# Minibinder design against a Micromonospora GntR family regulatory protein

The site on this GntR family regulatory protein from Micromonospora poses a problem of mixed chemistry. Arginine and lysine side chains lie among aromatic rings, small hydroxyl groups and exposed backbone. A binder has to cover the nonpolar surfaces while compensating any polar group that it shields from water.

Target sequence: MATRPPHYRRVADDIEGKIRSGEYPSGHQLPSVSEIGEIYHVARSTAYRAVKELHERNLVYGQQGQGVFVIEDLDDARPQQD

Starting minibinder, 70 residues: PPPDTPERRRMRRIVYRIAEAFFGAWLVEVPKASPEERRRLNRTLRMLFRLAARYDDRNGADDLPAEEDD

Co-folded model of the target and the binder:
């Protein structure tokens, strides 16, 4: 019953912590998928899944030709409980 | 597993560049997409990164959960 969480979730959780602590400030570019794979020692397919997860959490956005960025207003990252 | 020839290393670089470029576009397009368009974009993205992973012997490809389309 006790299973390990998927690597992409652990990577996403760690990056979210860095976003919320300010290590990755609002509006700043995250490392690329390739760089995340190197940093966390995971395949790029796992790194892309982690970034996709962060996007689904509303923590990051894409800028065409530029990469992935922390959202400009972290207060908007709080889920709207409507 | 195939040997890591210079041709394989070059293909790895090319496929990952394509996959990363598509992912950048995906991030811009998916908030605007209908649910059906998002599912197609997600399938394409998954296919590109799975193709790229065939050239990459790093740990992690088997760790991905089966991703369902939304």
């Amino acid at each position: 019953m006790a299973t390990r969480p998927p690597h992409y979730r652990r990577v996403a959780d760690d990056i979210e912590g860095k976003i919320r602590s300010g290590e990755y400030p609002s509006g700043h570019q995250l490392p690329s998928v390739s760089e995340i794979g190197e940093i966390y020692h995971v395949a790029r397919s796992t790194a892309y899944r982690a970034v996709k997860e962060l996007h689904e959490r509303n923590l990051v956005y894409g800028q065409q030709g530029q990469g992935v960025f922390v959202i400009e207003d972290l207060d908007d990252a709080r889920p709207q409980q409507d | 597993p195939p040997p890591d020839t210079p041709e394989r290393r070059r293909m790895r670089r090319i496929v990952y560049r394509i996959a990363e470029a598509f992912f950048g576009a995906w991030l811009v397009e998916v908030p605007k997409a209908s649910p059906e368009e998002r599912r197609r974009l997600n399938r394409t993205l998954r296919m590109l990164f799975r193709l790229a992973a065939r050239y990459d012997d790093r740990n992690g490809a088997d760790d991905l959960p089966a991703e369902e389309d939304d």

All structures and binding outcomes here are computed predictions, with no experimental measurement behind them.

In the starting model, the binder's first helix runs from target Arg44 past Tyr48 and Lys52 to His55 and Gly62. Its second helix also meets Tyr48, and its C-terminal loop reaches target Ala43, His7 and Tyr8. Each variant is made from, and compared with, the best design so far, called the working design.

1. Following W26S/R58M, the binder is predicted to bind more weakly. Beforehand, Trp26 in the first helix rests against target Lys52, and Arg58 in the loop against target Ala43. The variant cannot be placed reliably, so its contacts are unknown and neither substitution can be singled out. The starting design stays.

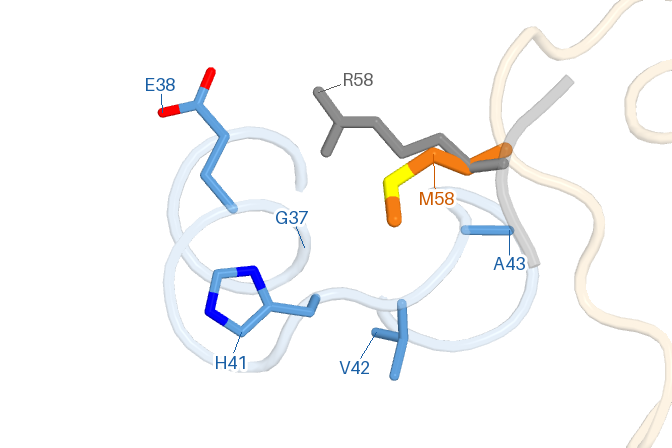
R58M near target His41, Val42 and Ala43, with the old side chain gray, the new one orange and target residues blue. Dashes in these pictures mark polar contacts in a single prediction; the text goes by what most predictions agree on, which may be fewer bonds.

2. The predicted binding outcome for F49L, compared with the working design, is a gain. In the second helix, Phe49 lies against target Arg44, Ser45 and Tyr48, whereas leucine meets Tyr48 and Arg49. The binder shifts: its Asp56 gains a hydrogen bond to target Ser45, while its Asn59 and Gly60 lose theirs. The smaller side chain may allow better seating. F49L is carried forward.

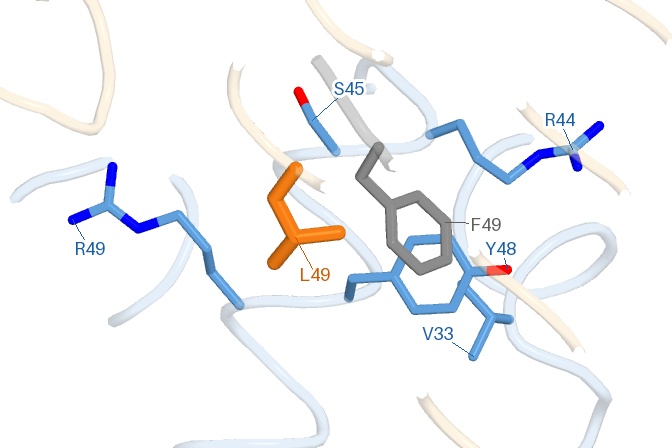
F49L with target Arg44, Ser45, Tyr48 and Arg49.

3. With the working design as the baseline, A19V/E36A/R58K greatly raises predicted affinity. In the first helix, Val19 packs against target Tyr48, which alanine only grazes. The pose moves again, and Lys58 meets target Val42 and Ala43, where Arg58 no longer has a lasting contact. Position 36 in the second helix stays off the interface. Better packing plausibly contributes, but the credit cannot be divided. All three are kept.

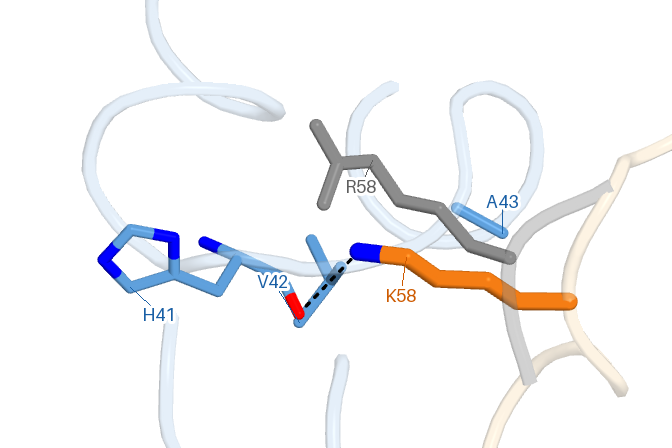
R58K beside target His41, Val42 and Ala43, with the old binder laid onto the new pose.

4. Following N59G/L64V, the binder is expected to bind more strongly. Loop position 59 makes no stable contact in either form, and Val64 only brushes target Arg49, where leucine has no steady partner. Farther away, binder Tyr16 gains packing against target Tyr48 and a hydrogen bond to the Ser45 backbone, so the benefit may be indirect. Both substitutions join the working design.

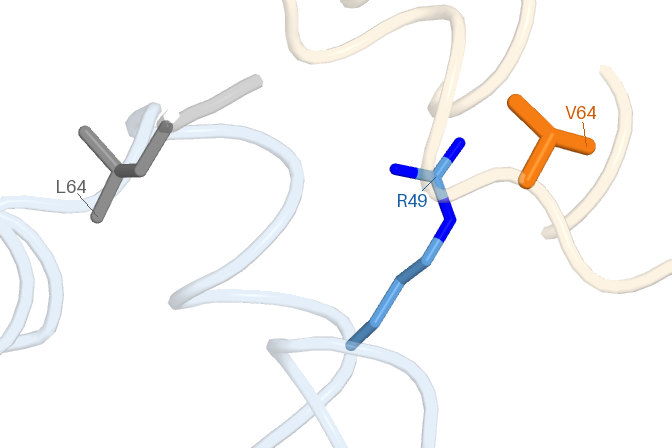
L64V near target Arg49, with the old binder laid onto the new pose.

5. The computed binding outcome for Y16R/R50K is a loss. At position 16 in the first helix, arginine still touches target Arg44 but brings like charges together and gives up the tyrosine's contacts with Tyr48 and Ser45. Position 50 in the second helix skims target Arg49 either way, making Y16R the likelier cause. Neither is kept.

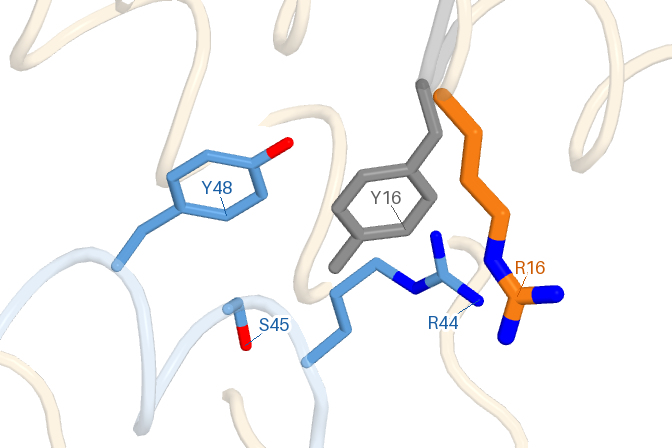
Y16R with target Arg44, Ser45 and Tyr48.

6. Against the working design, R50A keeps predicted affinity near baseline. Alanine, like arginine, makes only marginal contact with target Arg49. The long side chain appears dispensable, which supports attributing the preceding loss to Y16R. The working design retains Arg50.

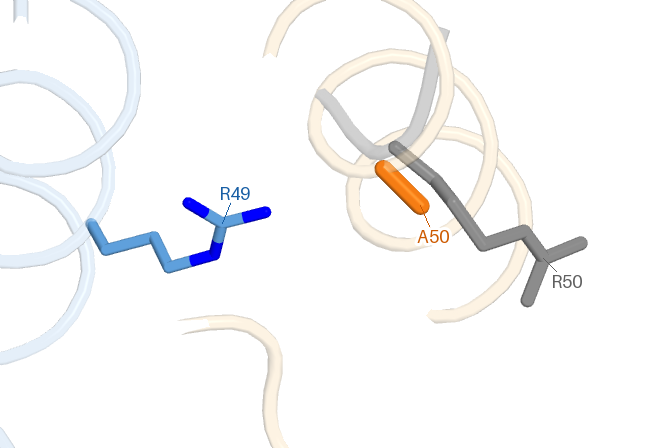
R50A near target Arg49.

7. Following L27F/D56L/D63E, the binder is predicted to bind far more weakly. In the working design, Leu27 in the first helix sits against target His55 and Gly62. In the loop, Asp56 hydrogen-bonds to target Ser45, and Asp63 to target Thr46 and the backbone of His7 and Tyr8. The variant yields no dependable pose, so the damage cannot be traced to any one of these sites. It is set aside.

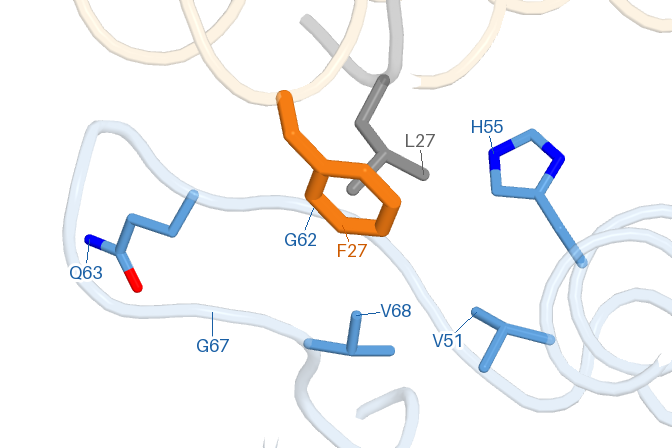
L27F among target Val51, His55, Gly62 and Val68.

8. The modelled binding outcome for P65A is a wash. Pro65 in the loop lies against target Tyr8 and Arg49, while alanine holds no lasting contact. That packing apparently contributes little on balance. Pro65 stays.

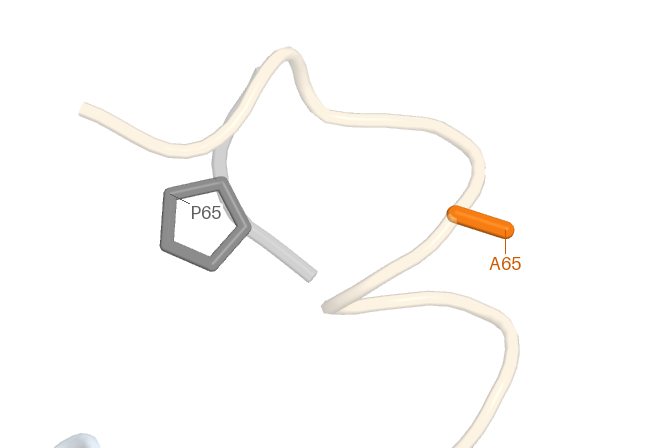
P65A with the old binder laid onto the new pose and no target residue close enough to draw.

9. Relative to the working design, D56Q sharply lowers predicted affinity. Glutamine keeps the contact with target Ala43 but loses the hydrogen bond to Ser45. Binder Tyr16 also lets go of target Ser45 and Tyr48, and new contacts from binder Ala61 do not compensate. A short carboxylate probably suits this hydroxyl and its basic surroundings better than a longer, neutral amide. Asp56 is retained.

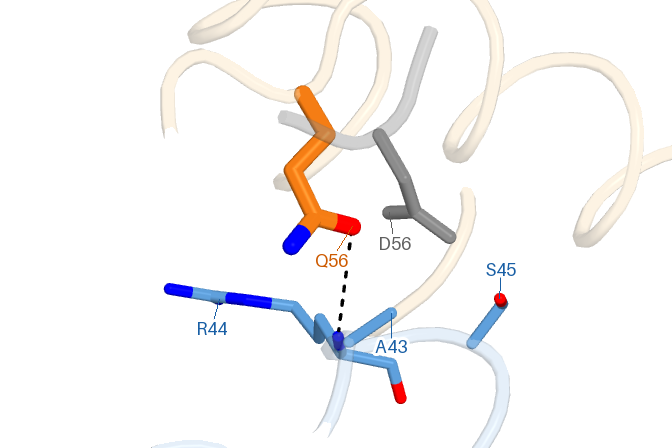
D56Q with target Ala43, Arg44 and Ser45.

10. Following L27Q/L45D, predicted binding is much weaker. Gln27 keeps leucine's neighbors and adds a hydrogen bond to target His55. In the second helix, Asp45 forms a salt bridge with target Lys52, against which leucine simply packs. However, the binder shifts, separating its Tyr16 from target Ser45 and Tyr48, and its Pro31 from His55. The new polar bonds may not repay the cost of shedding water and repositioning. Both leucines stay.

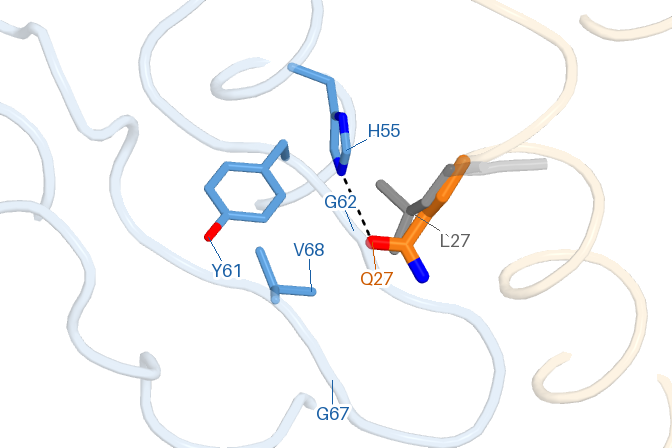
L27Q with target His55, Tyr61 and Gly62.

11. For E20V/L45V/E68N, the predicted binding outcome is a loss. Position 20 in the first helix remains at the fringe of target Tyr48, with valine also grazing Arg44. Val45 preserves contact with target Lys52, and loop position 68 remains unengaged. The contacts do not explain the result, though removing two negative charges could matter against a basic site. None is adopted.

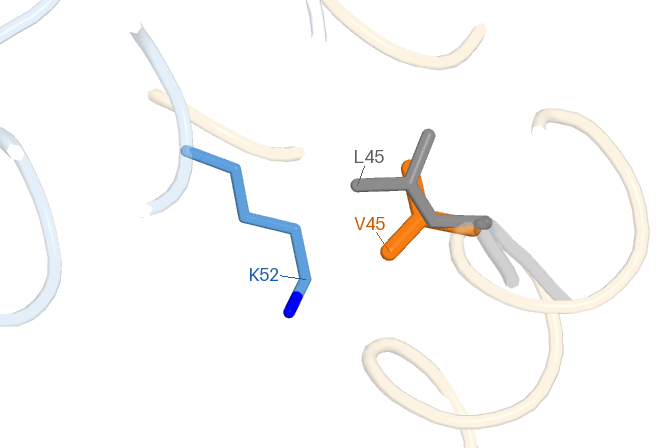
L45V beside target Lys52.

12. With the working design as the baseline, Y16L/D63E greatly lowers computed affinity. Leu16 still meets target Arg44 but lacks the ring and hydroxyl that engage Tyr48 and Ser45. Glu63 touches target His7 yet makes none of aspartate's hydrogen bonds, suggesting that those bonds depend on side-chain length. Either substitution could account for much of the loss, and neither is kept.

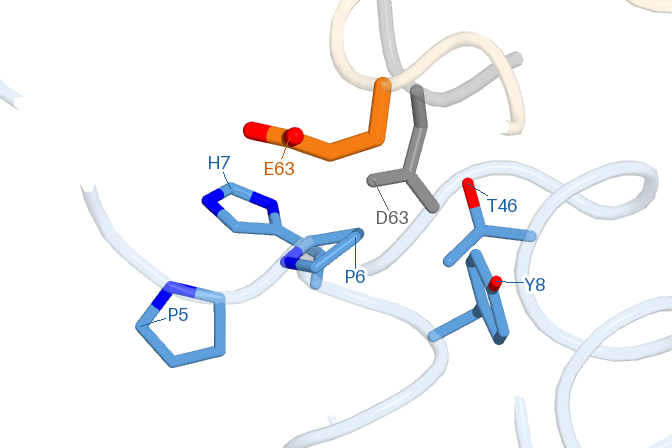
D63E with target Pro6, His7, Tyr8 and Thr46.

13. Following V19A/G60D/V64L, the binder is expected to bind far more weakly. Ala19 still reaches target Tyr48, while Leu64 loses valine's light touch on Arg49. In the loop, Asp60 replaces glycine's glancing contacts with packing against target Val42 and a hydrogen bond to the Ala43 backbone. Binder Tyr16 again loses target Ser45 and Tyr48, which may outweigh those additions. The working design is unchanged.

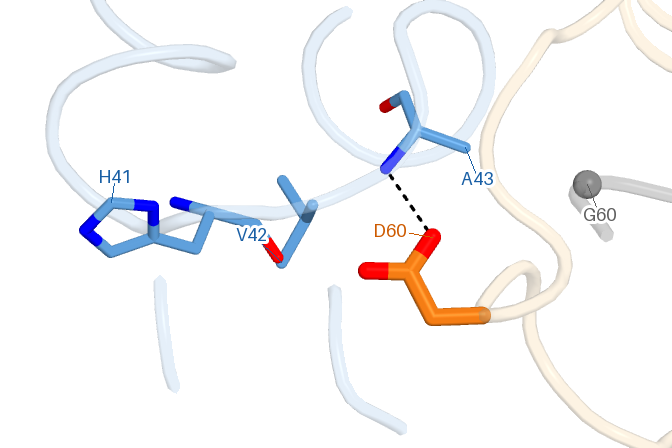
G60D near target His41, Val42 and Ala43, with the old binder laid onto the new pose.

14. The predicted binding outcome for W26E is a large loss. Tryptophan covers target Lys52 and His55. Glutamate gives up both contacts and, rather than pairing with the lysine, lies near target Glu56. Lost packing and charge repulsion probably act together, and binder Pro31 also leaves target His55. Trp26 stays.

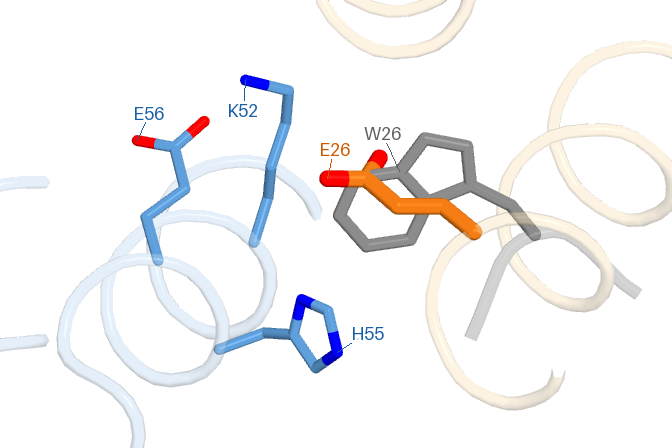
W26E with target Lys52, His55 and Glu56.

15. Against the working design, V19A/L49F lowers modelled affinity by a wide margin. Both positions still contact target Tyr48. Phe49 keeps its packing against target Arg49 and adds Lys52, but loses the backbone hydrogen bond to Arg49. Binder Tyr16 and Pro31 shed contacts too. Together with variant 2, this suggests that phenylalanine seats the helices less well, although V19A may share responsibility. Neither reversion is kept.

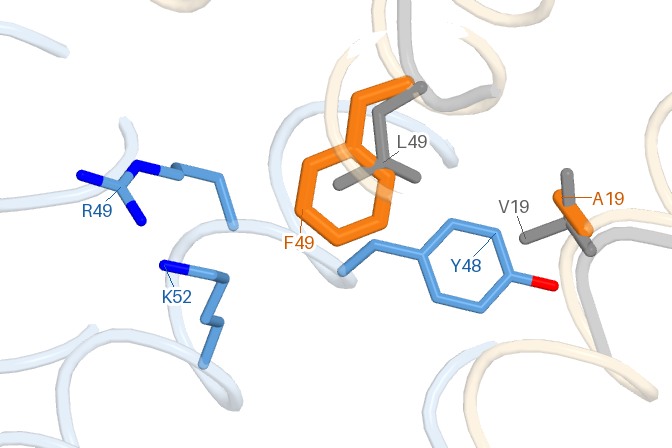
V19A/L49F with target Tyr48, Arg49 and Lys52.

16. Following L27S/P65I, the binder is predicted to bind more weakly. Ser27 scarcely reaches target His55 and Gly62, which leucine covers, and Ile65 loses proline's contacts with target Tyr8 and Arg49 as the pose shifts. Because P65A loses those same contacts without evident cost, L27S is the more likely cause, though isoleucine is not tested alone. The variant is set aside.

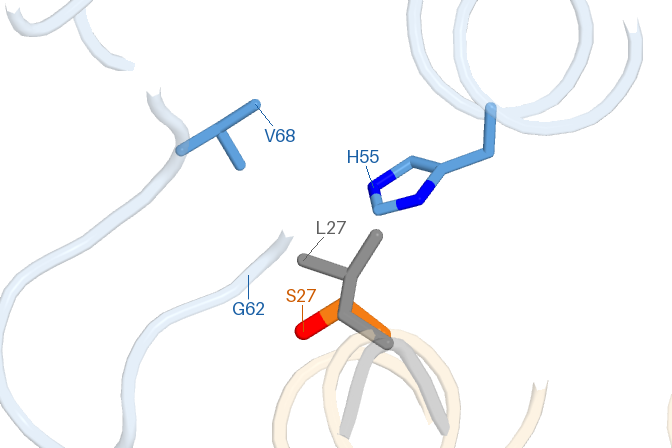
L27S with target His55, Gly62 and Val68.

The best design overall is variant 4, which carries A19V/E36A/F49L/R58K/N59G/L64V relative to the start. It is predicted to bind far more strongly than the starting design, and its interface is modelled with confidence.

Final sequence: PPPDTPERRRMRRIVYRIVEAFFGAWLVEVPKASPAERRRLNRTLRMLLRLAARYDDKGGADDVPAEEDD

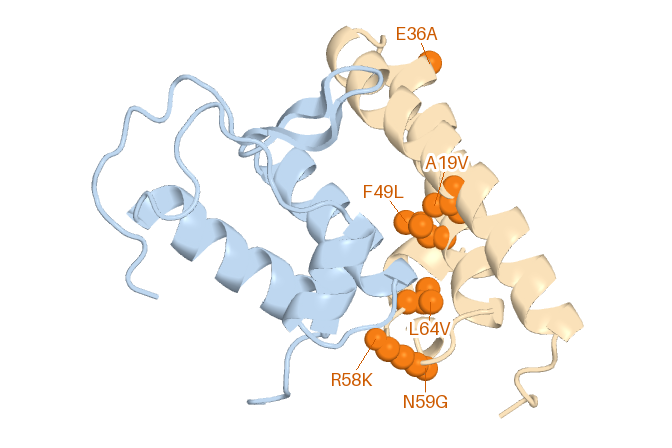
The final complex, with the target pale blue, the binder pale orange and side chains that differ from the start as orange spheres.

The predictions favor a largely nonpolar helical face against target Tyr48, Lys52 and His55. On the binder, Val19, Phe23 and Leu49 gather around target Tyr48, with leucine preferred to phenylalanine at 49. Binder Tyr16 adds a ring there and a hydrogen bond to the target Ser45 backbone, contacts that disappear in many of the poorer variants. A broad aromatic at binder position 26 and leucines at 27 and 45 cover target Lys52, His55 and Gly62.

In the binder's loop, the predictions favor short carboxylates: Asp56 for target Ser45 and, on evidence from combined substitutions only, Asp63 for target Thr46 and the backbone of His7 and Tyr8. Binder positions 50 and 65 tolerate alanine. The models argue against lengthening the aspartates, placing like charges beside target Arg44 or Glu56, and trading the helical face's nonpolar side chains for polar ones, even when a new hydrogen bond or salt bridge results.